# Editing a minibinder against a GrpE homolog

The target is a GrpE protein homolog from Tremellomycetes: MFASRLLRAISRPTSSIRSTPTSNSTSSVLLGSRRWNSSDAAKQAEEEKINKAADKVDSAAEEVTKKVAELETQVKELKSALTYGKADFINLQKRTDQEKITAREYAIQKFAQDLLPTVDILSTALKYVPQPIPSENTALTALFSGVQMTRSELLKTLSRHGVVEFDPTGEKFDPNVHEAMFQAPIPGKEAGTVFETQKSGFMLKGRTLRPAQVGVVQDTS

The starting minibinder is: DKEQIRKVYEKLVEFDKRLAKIAKDIDDDDDDDDDDDDDDDPRRFLRRLARMMKDNMEALAKAL

Backbone model:
Amino acid sequence: MFASRLLRAISRPTSSIRSTPTSNSTSSVLLGSRRWNSSDAAKQAEEEKINKAADKVDSAAEEVTKKVAELETQVKELKSALTYGKADFINLQKRTDQEKITAREYAIQKFAQDLLPTVDILSTALKYVPQPIPSENTALTALFSGVQMTRSELLKTLSRHGVVEFDPTGEKFDPNVHEAMFQAPIPGKEAGTVFETQKSGFMLKGRTLRPAQVGVVQDTS
Amino acid sequence: DKEQIRKVYEKLVEFDKRLAKIAKDIDDDDDDDDDDDDDDDPRRFLRRLARMMKDNMEALAKAL
Repeated sequence: MFASRLLRAISRPTSSIRSTPTSNSTSSVLLGSRRWNSSDAAKQAEEEKINKAADKVDSAAEEVTKKVAELETQVKELKSALTYGKADFINLQKRTDQEKITAREYAIQKFAQDLLPTVDILSTALKYVPQPIPSENTALTALFSGVQMTRSELLKTLSRHGVVEFDPTGEKFDPNVHEAMFQAPIPGKEAGTVFETQKSGFMLKGRTLRPAQVGVVQDTS
Repeated sequence: DKEQIRKVYEKLVEFDKRLAKIAKDIDDDDDDDDDDDDDDDPRRFLRRLARMMKDNMEALAKAL
């Protein structure tokens, strides 16, 4: 941009120096032979004027060159600042996306935890239904089936989110995933075995979301 | 017998109360009202559960 202005300043049109003598001083023998002293003096004056004009053009060109270098430095600095600003924006966006993912995972886990007592309520309701159900009592059969389907639907939705119910009845007590609520001596069962599950345990993708609440066989040694 | 059915009724009422509380907490989030109609949508799922519980309460009334 300013390089073209610098070139124009150096190559000023001869029209602005119309009254300037032709600067062909080596081939101006025609002028010199006509008037020896006057021709030599005019030639010397012509050459000095040309030298002053060249010096002025050179000085202006040097000043423009310095200005161009300064502007190029400013452009480089602005491009660097823009690059850093884009990087900062991208880094903030990545952090925001990660925080959004983490918040969503927490909300899903919280929703699942809030539903666990509702599963317990349905399980308890099923236990209160009299068993066996007489085959002629279709209303009670419909109630039992409907509550059981409701519980199954709830568990199905939890399973889609990675929340899996487990019932450790008959398994060996494991304090990592079971909570012993009581112990009882049970004949014919090995001590340390879960003989009853009061509340099912729930796992979330391999992590214990809620331990199973169990009764454990007591050692009567 | 009638005492055991009364206990079933109490549990179904308790379930409904808890379901309503969970639904209220979701509405307070104002996450939005978009409708993916997906089974994973908590509001749609809770409404489906509420409909199932209405059917269960009707069956309970017939069993009495």

All structures and binding changes here are computed predictions, not laboratory measurements.

1. We begin with D38V+L60A, in the binder's second helix. Asp38 has no lasting contact with the target, while Leu60 rests on target Leu143. The change is predicted to help binding, so both edits enter the template, our best design so far. Val38 stays clear of the target, Ala60 still meets Leu143, and binder Val8 gains target Ala125 and Leu143. A smaller residue at 60 may let the first helix settle closer, though we cannot separate the two edits.

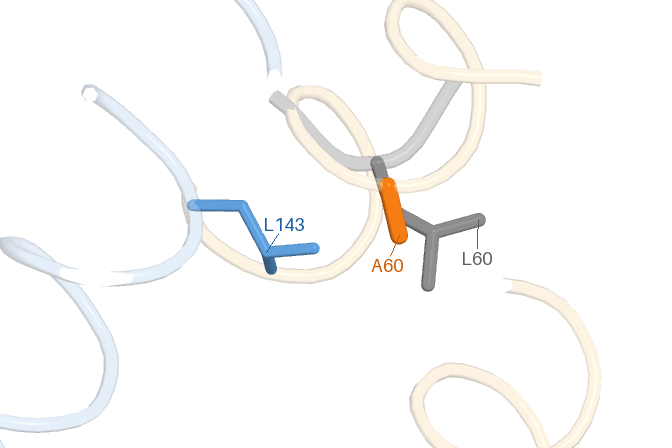
L60A beside target Leu143, with the old side chain gray, the new one orange and target residues blue. In every panel, a dashed line is a polar contact in that particular model; the text follows the consensus of the predictions, so the two can differ.

2. Next is I5V+I22Y, in the first helix. Ile5 lies against target Leu140, and Ile22 against target Phe111 and Asp114. After these edits, the predicted affinity is far lower. Val5 only grazes Leu140 and Leu143. Tyr22 keeps its partners, but binder Ile26 loses Phe111. The ring may crowd its neighbor, or valine may be too short.

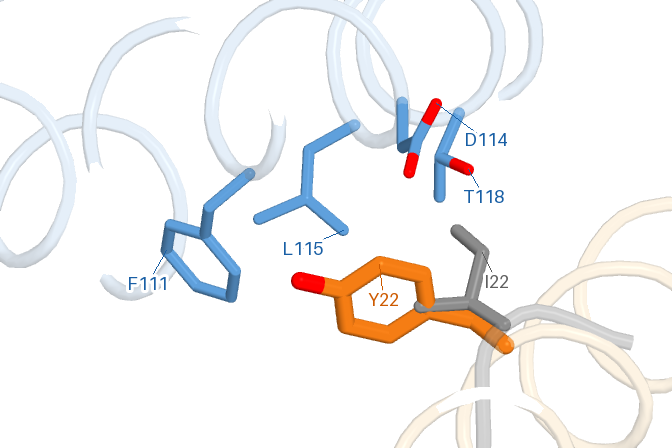
I22Y with target Phe111, Asp114, Leu115 and Thr118.

3. P42L replaces a second-helix proline that touches target Phe111. With leucine present, modelled binding appears unaffected, and the template stays. Leu42 meets the same ring, and binder Val38 picks up target Arg104. A larger hydrophobic side chain seems to add little here.

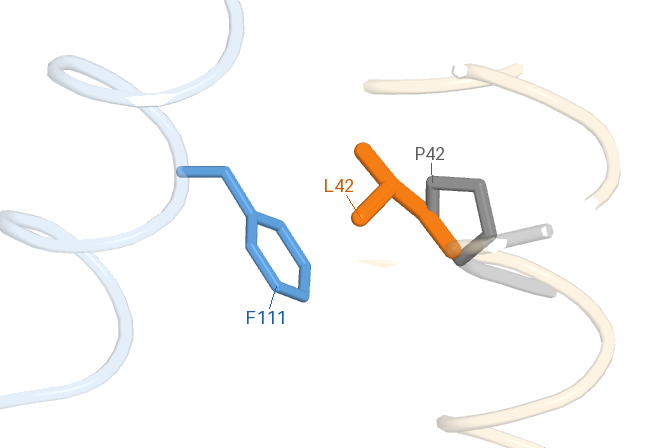
P42L beside target Phe111.

4. Further along that helix, Arg48 forms a salt bridge with target Glu153. R48S: a worse binder, by prediction. Serine makes no lasting contact, probably because it is too short to reach the glutamate. We keep arginine.

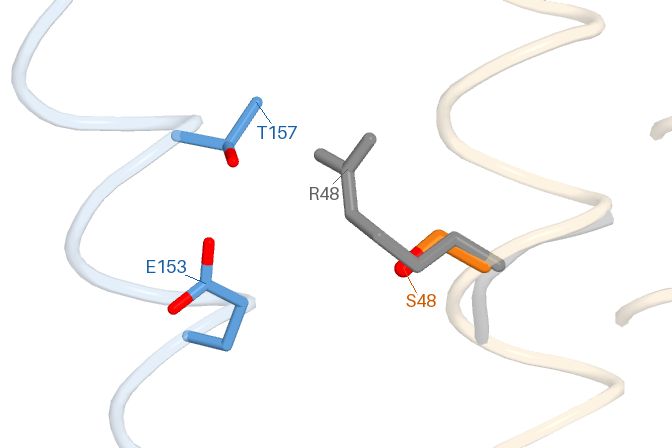
R48S with target Glu153 and Thr157.

5. F15Y adds a hydroxyl to a first-helix ring nestled among target Thr118, Ile121, Leu122 and Leu154. The change is predicted to hurt binding badly. Tyr15 holds Thr118 and Leu122 but loses Ile121 and Leu154. Burying a hydroxyl without a partner is costly, and this largely hydrophobic pocket probably cannot accommodate it.

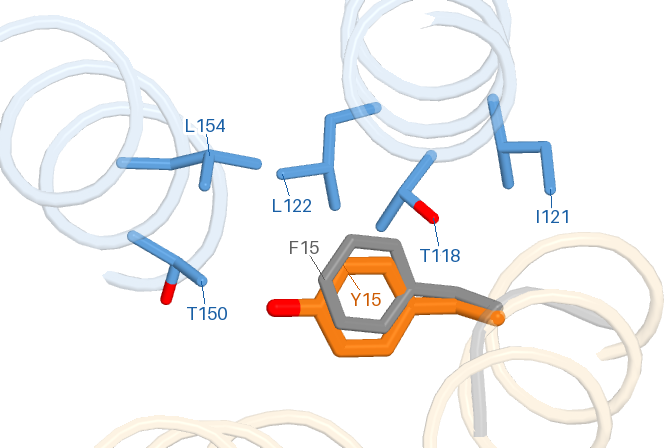
F15Y among target Thr118, Ile121, Leu122, Thr150 and Leu154.

6. Now take R18K+I22Y. Binder Arg18 lies along target Pro117, Thr118 and Ile121, with Ile22 a turn away on Phe111 and Asp114. After this pair, the computed affinity is much lower. Lys18 retains only Ile121, and binder Ile26 and Pro42 both lose Phe111. Tyr22 is a suspect, since it also appears in design 2, but it is never tested alone, and lysine's reduced contact may matter too.

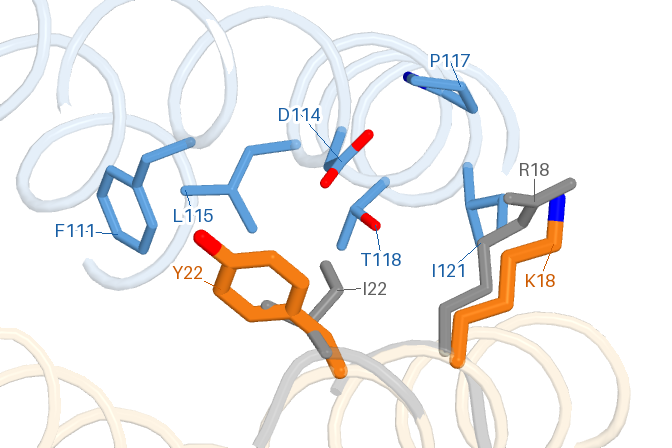
R18K+I22Y with target Phe111, Asp114, Leu115, Pro117, Thr118 and Ile121.

7. K62Y alters a lysine near the binder's C-terminus that just brushes target Ala139. In its presence, predicted binding appears greatly diminished. Tyr62 has no stable partner on the target. In the first helix, Ile5 loses target Leu140, Val8 loses Val129 and Arg18 loses Thr118. The local contacts do not explain so large an effect.

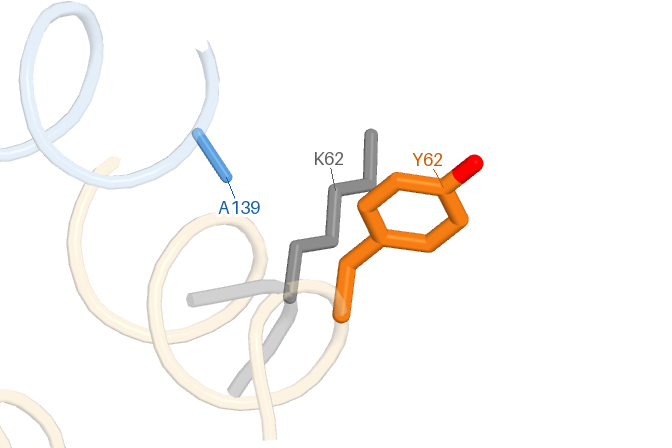
K62Y near target Ala139.

8. We return to binder Pro42, against target Phe111. P42Q: a better predicted binder, and the edit joins D38V+L60A in the template. Gln42 touches the same ring, with no other contacts changing. Removing proline seems insufficient, since leucine brings no gain. Glutamine may suit a partly exposed position, but the contacts do not settle it.

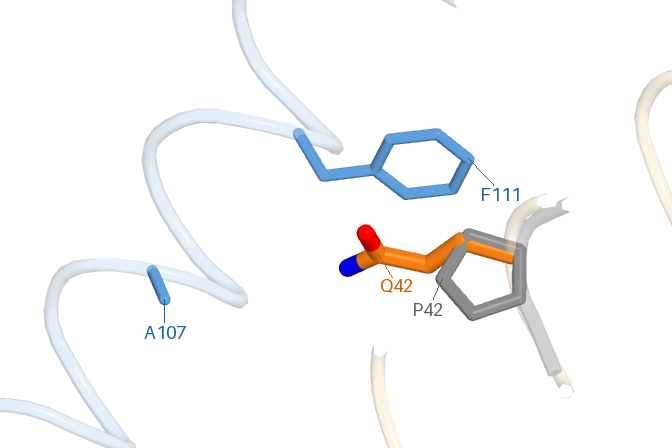
P42Q with target Ala107 and Phe111.

9. K11L changes a first-helix lysine that stretches across target Ile121, Thr124, Ala125 and Tyr128. The change is predicted to be neutral for binding and is not kept. Leucine preserves all those contacts, suggesting that lysine contributes through its hydrocarbon stem more than its charge.

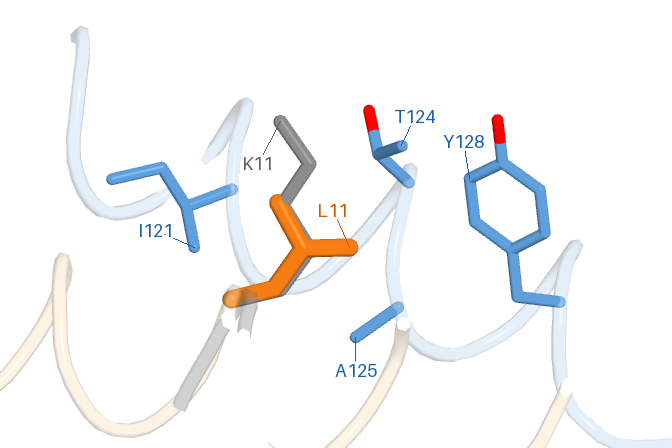
K11L with target Ile121, Thr124, Ala125 and Tyr128.

10. E14N+M53I edits both helices. Glu14 leans on target Ile121, while Met53 lightly touches target Leu122 and Thr150. After these edits, the expected affinity is lower. Asn14 now only skims Ile121, Ile53 loses Thr150, and binder Lys11 loses target Ala125. Both replacements have less reach and favor helices less, so either could be responsible.

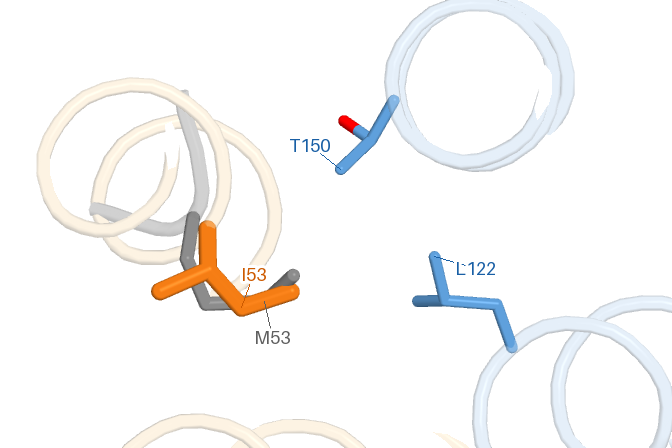
M53I with target Leu122 and Thr150.

11. Near the binder's N-terminus, Q4Y replaces a glutamine resting on Pro130, in a target loop. With tyrosine there, computed binding appears unaffected. Tyr4 keeps Pro130 and adds target Leu140, but binder Ile5 loses Leu140 and Val8 loses target Val129. The gains and losses may cancel, and the template stands.

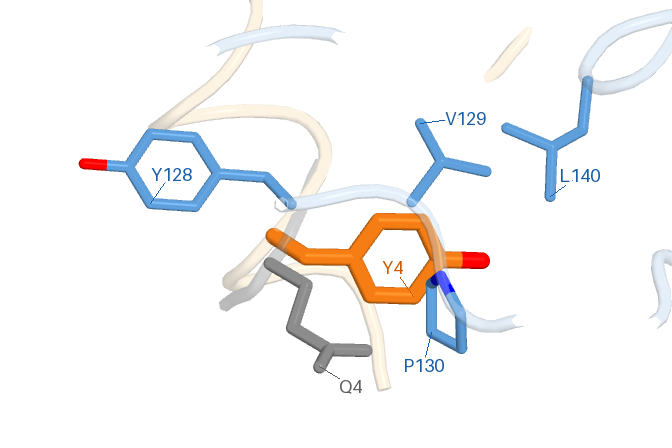
Q4Y with target Tyr128, Val129, Pro130 and Leu140.

12. Ala59, late in the second helix, sits against target Ala142 and Leu143. A59I: no real change in predicted binding. Isoleucine keeps those partners. Binder Leu12 gains target Val147, while Ile5 loses Leu140 and Val8 loses Tyr128 and Val129. The extra bulk seems to shift the packing without improving it, so alanine stays.

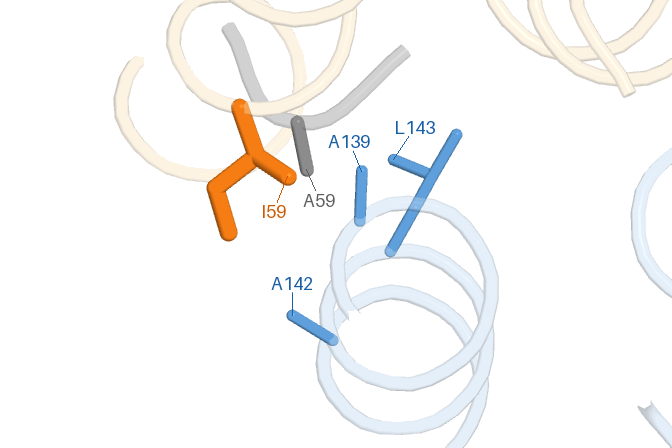
A59I with target Ala139, Ala142 and Leu143.

13. D41E lengthens a second-helix acid that has no regular contact with the target. The change is neutral for modelled binding and is left out. Glu41 finds no partner either, as we might expect when the same charge remains outside the interface.

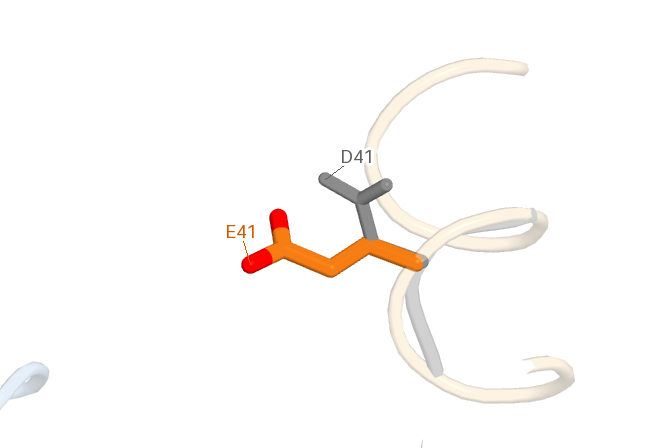
D41E, with no target residue near enough to draw.

14. D41E+R48K combines that edit with a replacement for the arginine that pairs with target Glu153. After both, the predicted affinity is about the same, and neither is adopted. Glu41 grazes target His161, while Lys48 lies against Glu153 and preserves the salt bridge. Another long, positive side chain can apparently do arginine's job.

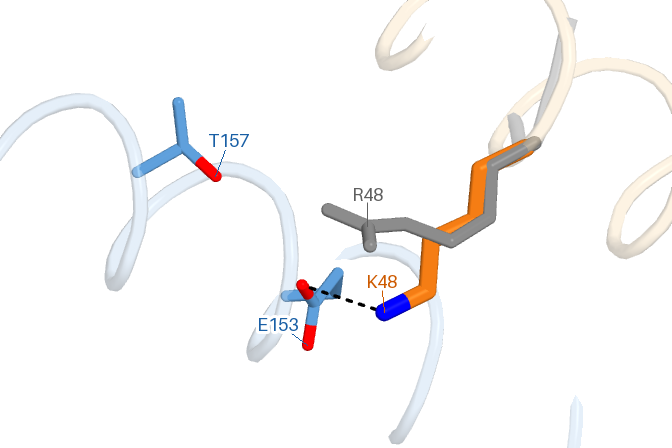
R48K with target Glu153 and Thr157.

15. Q4Y+A59I enlarges both binder Gln4, on target Pro130, and binder Ala59, on target Ala142 and Leu143. With the two together, predicted binding appears essentially unaffected, leaving the template as it is. Tyr4 again adds Leu140 and Ile59 keeps its partners, but binder Val8 loses target Tyr128 and Val129, and binder Ala63 loses target Ala139. Once more, bulk seems to trade some contacts for others.

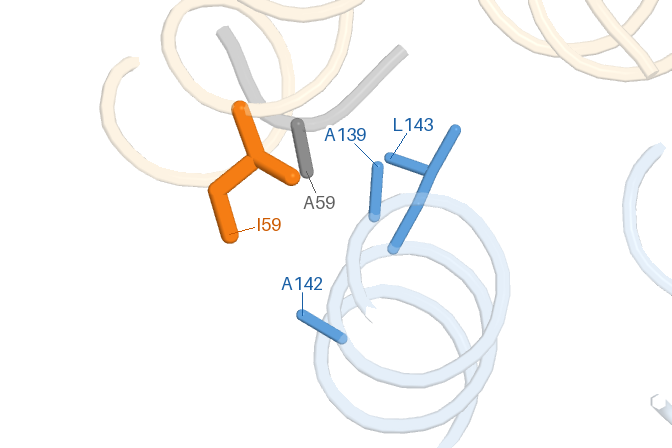
A59I with target Ala139, Ala142 and Leu143.

16. Leu19, in the first helix, makes no sustained contact with the target. L19V: no appreciable change in computed binding, so leucine remains. Val19 just reaches target Thr118, and binder Asp25 no longer sits close to the like charge of target Asp114. Neither shift seems to matter much.

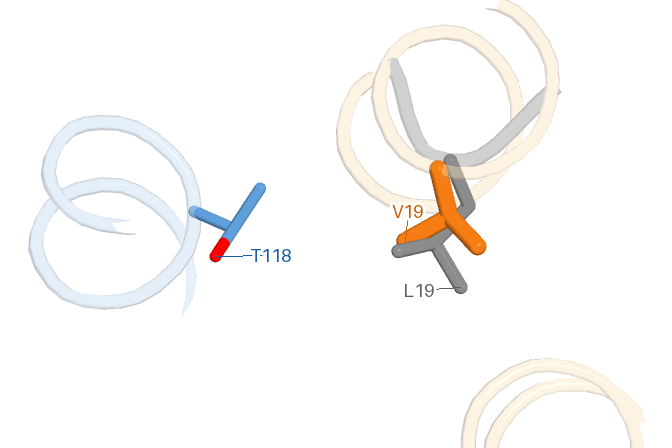
L19V near target Thr118.

17. R48L removes the charge from the binder's salt bridge with target Glu153. The change is predicted to be neutral for binding and is not carried forward. Leu48 lies against Glu153, and binder Phe45 now touches it too. Since lysine and leucine are tolerated while serine is not, reaching the glutamate probably matters more than pairing with its charge.

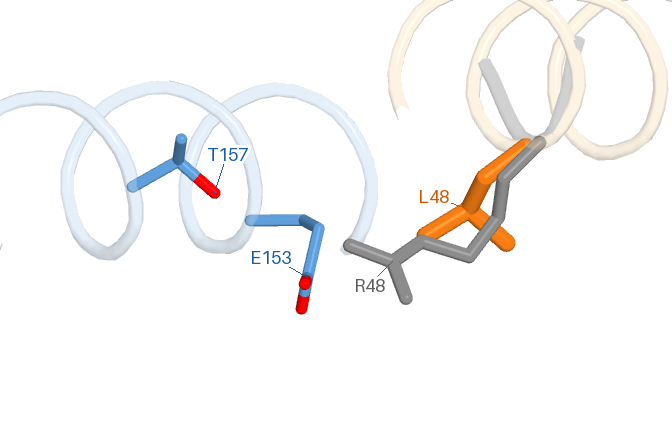
R48L with target Glu153 and Thr157.

The best design overall is design 8, carrying D38V+L60A+P42Q. It has a confidently modelled interface and is predicted to bind better than the start.

Its sequence is: DKEQIRKVYEKLVEFDKRLAKIAKDIDDDDDDDDDDDVDDDQRRFLRRLARMMKDNMEAAAKAL

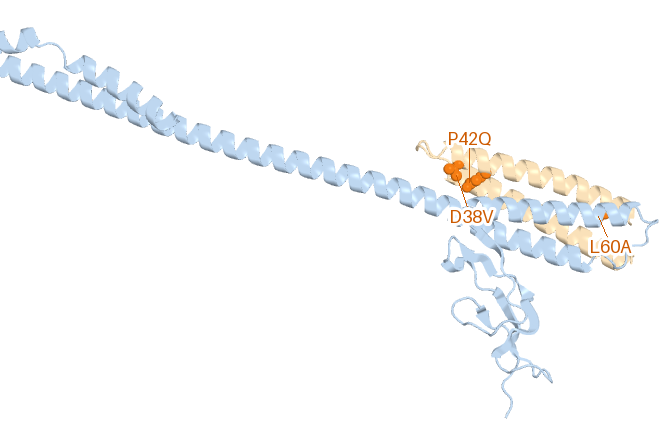
The final complex, with the target pale blue, the binder pale orange and the side chains changed from the start as orange spheres.

So what does this target want? The predictions favor two helices laid over its mostly hydrophobic helical surface. On the binder's first helix, they favor phenylalanine at 15, against target Thr118, Ile121 and Leu122, and a long hydrocarbon stretch at 11, charged or not. Ile5, Glu14, Arg18 and Ile22 look worth keeping, though each is changed only as part of a pair.

On the second helix, they favor glutamine at 42, against target Phe111, and a side chain at 48 long enough to reach target Glu153. Alanine suffices at 59 and, alongside Val38, is favored at 60. Binder Val8, Phe45 and Met52 supply further packing, and Asn56 hydrogen-bonds to target Thr150 and the Gly146 backbone, but none of these is varied.

The predictions argue against tyrosine at 15 or 62, probably at 22 as well, and against serine at 48. Extra bulk at 4 or 59 brings no expected gain.